Designing a small helical binder for a Bro-N domain protein

A protein surface that mixes greasy and charged side chains poses a chemical problem. A binder gains by shielding nonpolar groups from water, but pays for every polar group it buries without a partner and for every atom that does not fit. The target here, a Bro-N domain-containing protein from Pseudomonadota, offers such a mixture across its strands and helices. All the structures and binding outcomes that follow come from computation, not from experiment.

Target sequence: MATDLIPFSFDSLAVRTFADDAGEPWFCAKDVCDVLGYVNDSDAIKKHCRTKGVAKRDSPTSSGVQALSFINEGNLYRLIIKSRKPEAERFESWVCDESG

Starting binder, a helical miniprotein of 91 residues: DLEDFFESFLEIILFNPGLSERSAYILFALLMIANDEYADFMLEFLTKAREKLREFIHAVKNGGSEEEIEKVKRELREEFEELMREYEERQ

The predicted pose of the binder on its target:
Amino acid sequence: MATDLIPFSFDSLAVRTFADDAGEPWFCAKDVCDVLGYVNDSDAIKKHCRTKGVAKRDSPTSSGVQALSFINEGNLYRLIIKSRKPEAERFESWVCDESG
Amino acid sequence: DLEDFFESFLEIILFNPGLSERSAYILFALLMIANDEYADFMLEFLTKAREKLREFIHAVKNGGSEEEIEKVKRELREEFEELMREYEERQ
Repeated sequence: MATDLIPFSFDSLAVRTFADDAGEPWFCAKDVCDVLGYVNDSDAIKKHCRTKGVAKRDSPTSSGVQALSFINEGNLYRLIIKSRKPEAERFESWVCDESG
Repeated sequence: DLEDFFESFLEIILFNPGLSERSAYILFALLMIANDEYADFMLEFLTKAREKLREFIHAVKNGGSEEEIEKVKRELREEFEELMREYEERQ
């Protein structure tokens, strides 16, 4: 099954996602980087992500089908905590303070 | 709008039954960052609704009946709406 996921969007921002055969979520790296303020998604992936958590998928775009990079949840977390966004720091503190 | 955000979040959980509670929180953080205007509300929701959110995630993960999942989803939506209403009154 190709990527036929529900993008979650918020105003003008959207992050394309899909669930793999095991039910695990994958997130479009370019969309995530745009949200987090990384200028170059390939560079951010190289610096902060694990290779096992990166996959390429042919995906529909406004310009036709293109091979997009997707990251797993572990790599999403890595990008969030390295982003220096104030909201990411608040979330990290929440996780550390909540023992849940 | 904030209701669209919440519905998208619920759909992601429903479509990803292998999603752990921790992974759901990480996804919620991304959505918080996508709309920084609502970050305070979103953290309040996570804090106050954590038990109900956990129930929803576990019901989906454990293959709960459609009726069970819809009941917990409805309860979580009601809590979200009440917290949103209270938050907006304070603004």

The starting design cannot be placed on the target with confidence. Each mutant is made from the running best and compared with it, and replacements always refer to the binder.

The first mutant, F5Y/D40E, is predicted to destabilize the complex. It adds a hydroxyl to a ring in the binder's first helix and lengthens an acidic side chain in the third. Neither parent nor mutant has a dependable binding mode, so no contacts can explain the difference, and the starting design remains the running best.

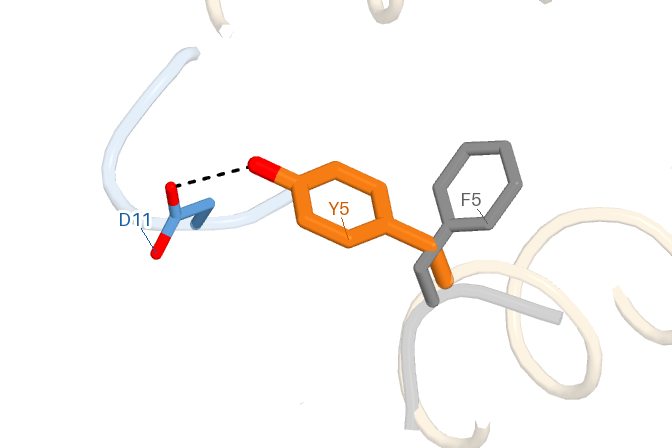
F5Y near target Asp11, with the old binder laid onto the new pose; in the close-ups the old side chain is gray, the new one orange and target residues blue. Only one of the repeated predictions is pictured each time, with dashes for its possible hydrogen bonds; only those that persist from model to model count as bonds in the text.

R22F is predicted to stabilize the complex and becomes the running best. The binder now settles into a defined position, with Phe22, in its second helix, resting against target Glu73 and Tyr77. A plausible reading is that a flat, nonpolar ring covers this part of the target helix better than a flexible, charged arginine, although there is no reliable view of what Arg22 does.

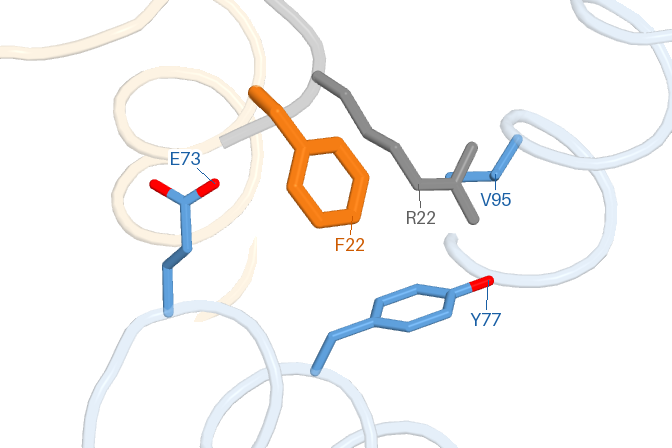
R22F with target Glu73, Tyr77 and Val95.

With D40E/L43F, the predicted stability of the complex is essentially unchanged. Both positions lie in the binder's third helix. Glu40 keeps the salt bridge that Asp40 makes to target Arg90, and Phe43 adds target Phe91 to the leucine's contacts with Arg90 and Trp94. Elsewhere, binder Leu30 parts from target Ile80 and binder Arg50 from target Trp94, so gains and losses may cancel. Neither replacement is kept.

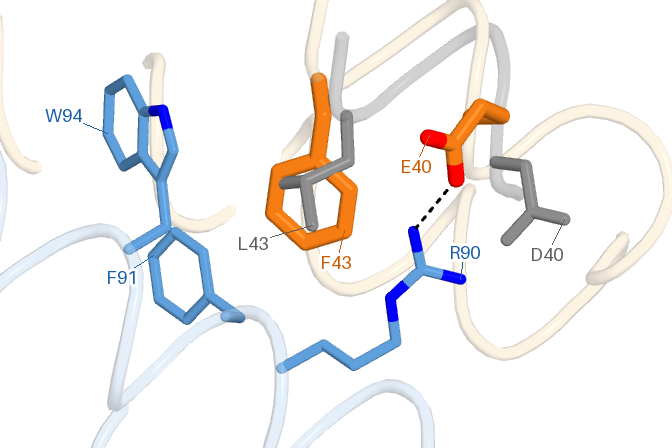
L43F and D40E with target Arg90, Phe91 and Trp94.

L43F alone also leaves predicted stability about where it is. The ring again reaches target Phe91 while staying against Arg90 and Trp94, and binder Phe22 and Ile26 pick up target Val95 and Phe91, respectively. Extra contacts need not mean a better design: leucine apparently covers this spot well enough, and it stays.

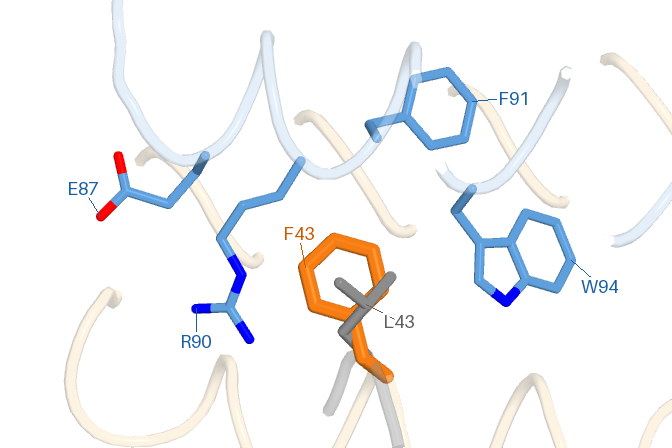
L43F with target Glu87, Arg90, Phe91 and Trp94.

L27A is predicted to destabilize the complex. In the running best, Leu27 extends from the binder's second helix to Phe8 and Phe27 on the target's strands. With alanine there, the binder's placement becomes uncertain. A methyl group is probably too short to reach those rings, leaving a gap in the hydrophobic interface, so Leu27 is retained.

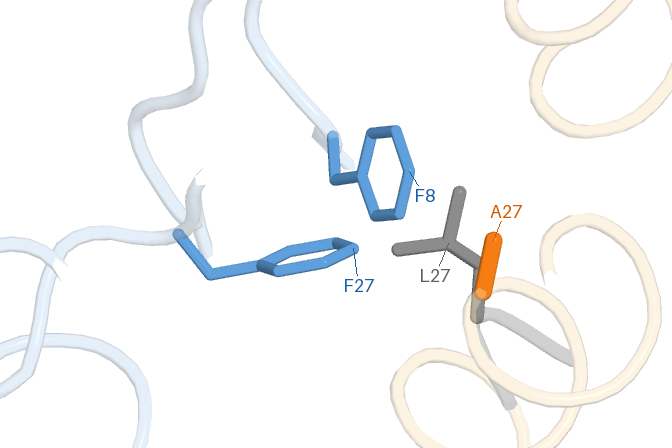
L27A with target Phe8 and Phe27.

For S23R, the prediction is a large destabilization. Ser23, also in the binder's second helix, forms a hydrogen bond to target Glu73, whereas the arginine mutant has no well-defined docked position. Opposite charges might look like a good match, but a site within reach of a short hydroxyl may have no room for arginine's long chain. The serine stays.

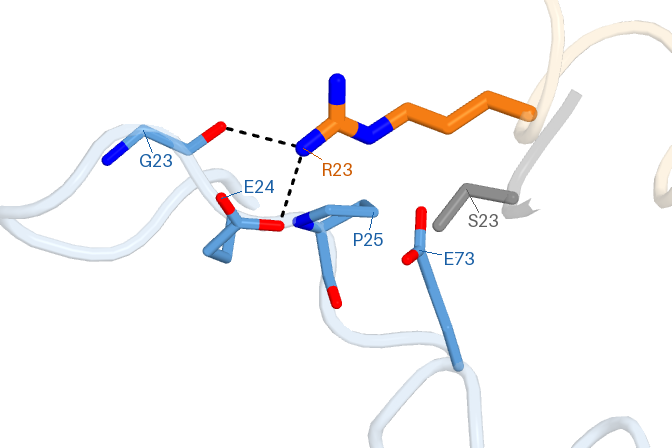
S23R with target Gly23, Glu24, Pro25 and Glu73.

The pair F5P/N16F is predicted to stabilize the complex, and both replacements enter the running best. Pro5, near the start of the binder's first helix, touches target Phe10 as Phe5 does. In the loop after that helix, Asn16 only grazes target Ile6, while Phe16 lies across Thr17, Phe18, Ala19 and Pro25. Binder Phe22 also gains target Val95, and binder Leu30 and Ala34 both reach target Phe10, although the hydrogen bond from binder Ser20 to target Glu73 is lost. The new ring's coverage of the strands is a tempting explanation, but the effects of the paired replacements cannot be separated here.

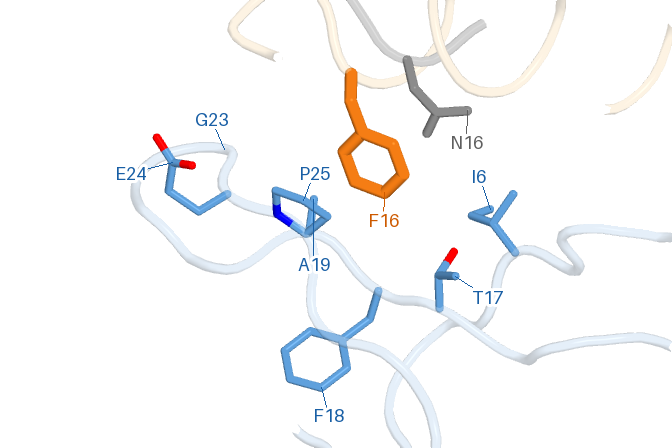
N16F with target Ile6, Thr17, Phe18, Ala19 and Pro25.

D1L/R50E is predicted to make the complex less stable and is set aside. Asp1, at the binder's tip, only brushes target Asp11, and Leu1 finds no consistent partner. In the third helix, Arg50 leans on target Trp94 and forms a salt bridge with Glu98. Glu50 keeps the tryptophan contact but loses the bridge, and binder Phe22 slips off target Val95. Putting an acid near an acid is the likelier cause, though a contribution from D1L cannot be excluded.

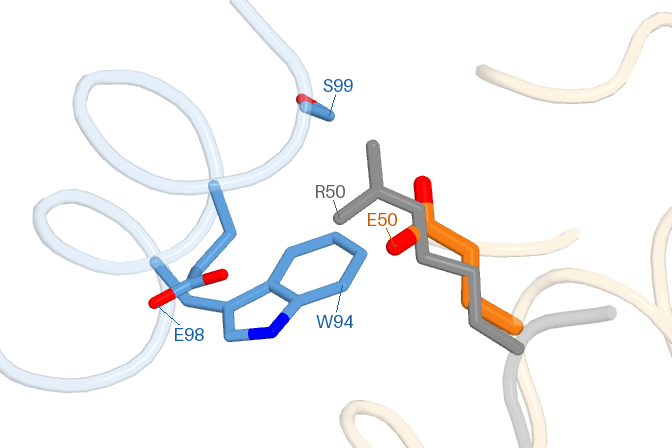
R50E with target Trp94, Glu98 and Ser99.

Combining D1S/L27A is predicted to destabilize the complex severely, and the running best stands. The model no longer places the binder reliably. Binder Asp1 has only its faint contact with target Asp11 to lose, while Leu27 again gives up target Phe8 and Phe27. Since L27A is unfavorable on its own in an earlier background, it probably accounts for much of the loss.

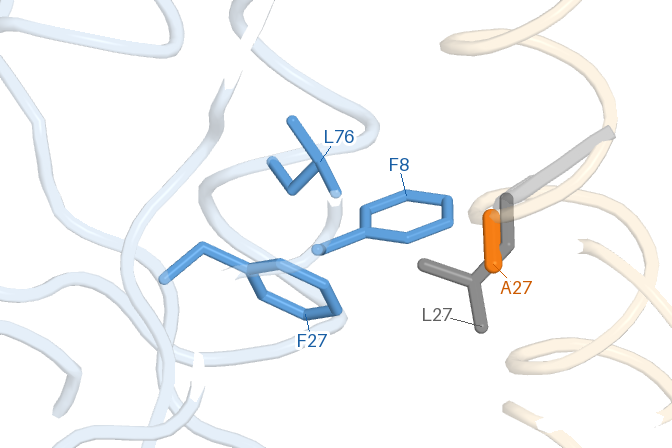
L27A with target Phe8, Phe27 and Leu76.

L27D/D36P likewise brings a large predicted destabilization, with no trustworthy binding mode, and is dropped. Aspartate puts a charge where binder Leu27 meets the target's phenylalanines, which should be costly to bury. Binder Asp36, in the loop before the third helix, sits against target Glu87, so proline removes a pairing of like charges but also restricts the backbone. Whatever D36P does alone is hidden in this combination.

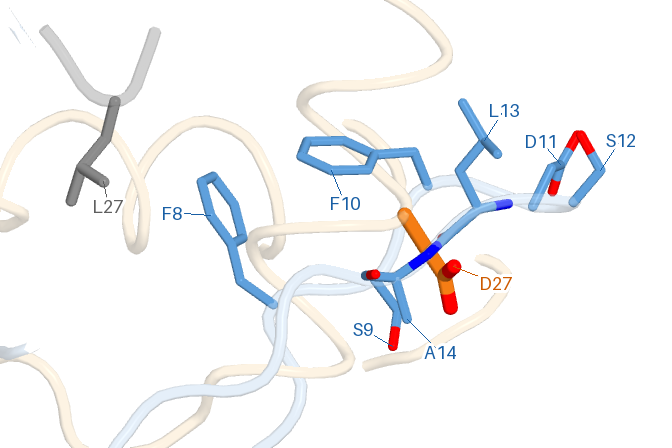
L27D beside the target stretch from Phe8 to Ala14, with the mutant laid onto the earlier design's pose.

F16I is predicted to destabilize the complex strongly. Binder Phe16 spreads over target Thr17, Phe18, Ala19 and Pro25, and with isoleucine the binder's position is no longer clear. Being hydrophobic is evidently not enough here. Lost ring contacts may not be the whole story, since the earlier design with Asn16 does dock; isoleucine's branch close to the backbone may also suit this loop poorly. Phe16 is kept.

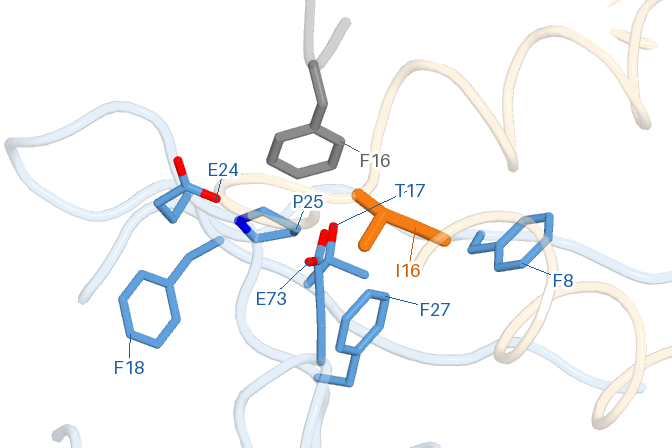
F16I with target Thr17, Phe18, Pro25 and Phe27, the mutant laid onto the earlier design's pose.

The mutant I12A/A29G is predicted neither to stabilize nor to destabilize the complex appreciably. Ala12, in the binder's first helix, still touches target Phe8 as isoleucine does, while Gly29, in the second, keeps only a trace of alanine's contact with target Phe91. Binder Phe22, Tyr25 and Leu30 lose target Val95, Phe91 and Phe10, respectively. The contacts do not explain why this costs so little, but neither original side chain seems essential. The running best is unchanged.

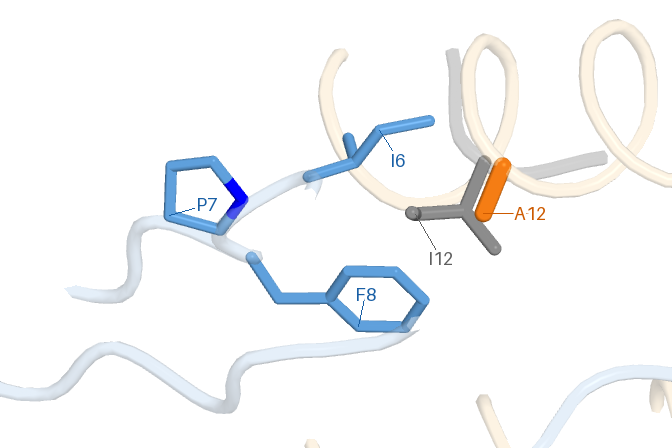
I12A with target Ile6, Pro7 and Phe8.

A29F is predicted to destabilize the complex, so Ala29 remains. Where alanine touches only target Phe91, the ring also reaches Leu36, Ile80, Glu87 and Ala88. Its neighbors lose ground, however: binder Ile26 leaves target Tyr77, and binder Leu30 leaves target Leu36 and Leu76. The ring may act as a wedge that lifts the second helix away. Together with the tolerance for glycine in the previous pair, this suggests a position suited to a small residue.

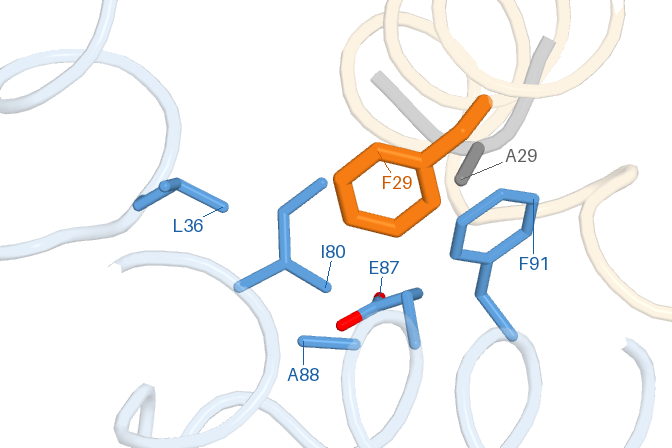
A29F with target Leu36, Ile80, Glu87, Ala88 and Phe91.

A large destabilization is predicted for F15L/L46Y, which is not carried forward. In the running best, Phe15 ends the binder's first helix against target Ile6, and Leu46 in the third helix rests on target Trp94. The mutant has no dependable docked structure. Shrinking the first side chain could loosen packing, and a bulkier, more polar tyrosine could crowd the second site, but either or both may be responsible.

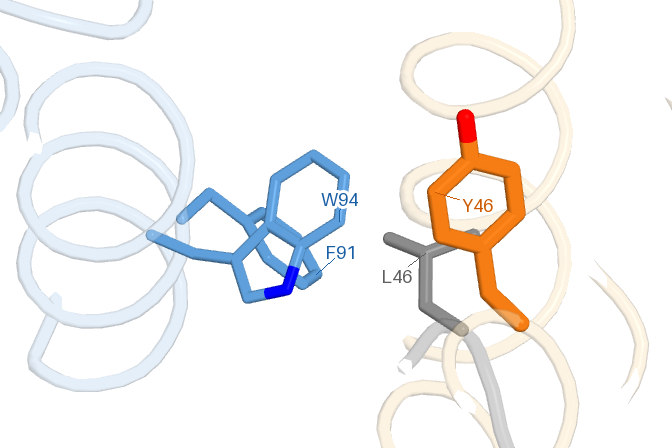
L46Y with target Phe91 and Trp94.

I26L/D40T is predicted to stabilize the complex and takes over as the running best. Binder Ile26 touches target Leu76 and Tyr77; leucine keeps these and adds Glu73, Ile80 and Phe91. Binder Thr40 exchanges aspartate's salt bridge with target Arg90 for a hydrogen bond, and binder Ser20 and Phe22 now both engage target Glu73. Leucine has the same atoms as isoleucine but branches farther out, which may fit better between the target's helices and also favors a helical backbone. The credit belongs to the pair, since neither replacement is tested alone.

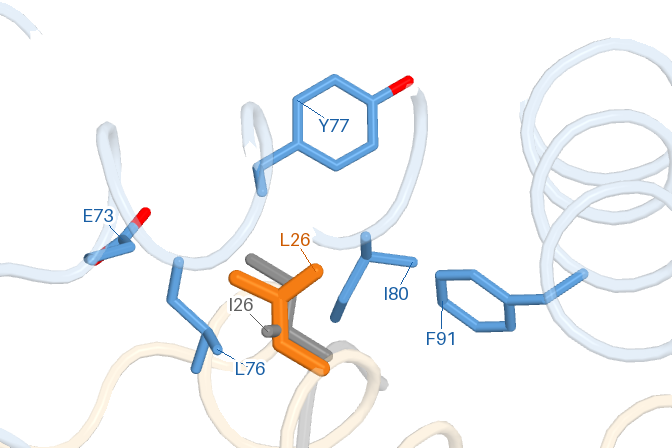
I26L with target Glu73, Leu76, Tyr77, Ile80 and Phe91.

I12F is predicted to stabilize the complex greatly and is adopted. Binder Ile12 reaches only target Phe8, whereas the ring covers Ile6, Pro7, Phe8 and Thr17. Binder Asn35 gains a hydrogen bond to target Asp11, and binder Arg50 settles against target Trp94. Meanwhile binder Phe15, Phe16 and Leu30 give up target Ile6, Thr17 and Leu76, respectively. The ring probably fills space on the strands that neither isoleucine nor alanine can reach. A position that tolerates trimming can thus still have much to gain from a larger side chain.

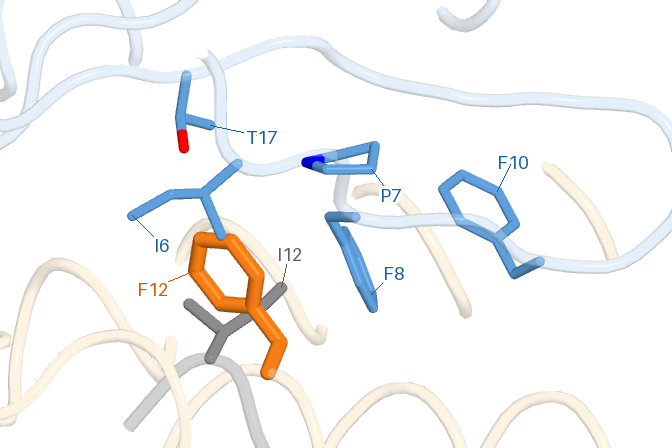
I12F with target Ile6, Pro7, Phe8, Phe10 and Thr17.

This mutant is the best design overall, carrying F5P/I12F/N16F/R22F/I26L/D40T. It is predicted to form a far more stable complex than the starting design, and its interface is modelled with confidence.

Final binder: DLEDPFESFLEFILFFPGLSEFSAYLLFALLMIANDEYATFMLEFLTKAREKLREFIHAVKNGGSEEEIEKVKRELREEFEELMREYEERQ

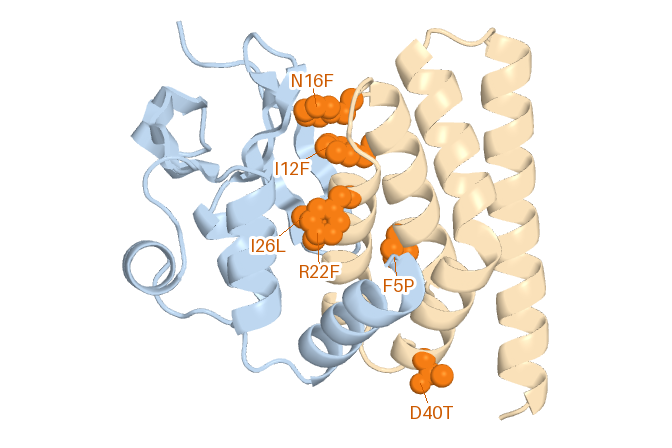
The whole final complex, with the target pale blue, the binder pale orange and the side chains that differ from the start as orange spheres.

For this target, the predictions favor a broad hydrophobic face with well-fitted aromatic rings. On the strand side, binder positions 12 and 16 want phenylalanine, covering target Ile6, Pro7, Phe8, Thr17, Phe18, Ala19 and Pro25 between them, and position 27 wants a leucine-sized nonpolar group against target Phe8 and Phe27. On the helical side, they favor binder Phe22 against target Glu73, Tyr77 and Val95, and, on paired evidence, binder Leu26 among target Leu76, Tyr77, Ile80 and Phe91. Leucines at binder positions 43 and 46 serve to cover target Trp94.

Around this core, the favored design uses short polar side chains, with binder Ser20 and Ser23 bonding to target Glu73, binder Asn35 to target Asp11 and binder Thr40 to target Arg90. Binder Arg50 lies on target Trp94 and bonds to the backbone of Glu98. The predictions argue against arginine at binder position 23, a bulky ring at 29, isoleucine at 16 and a shortened side chain at 27. Less certainly, because they appear only in pairs, they also discourage acids at 27 and 50 and tyrosine at 46. Added bulk is favored where the target seems to leave room for it, and not where it displaces neighbors that already fit.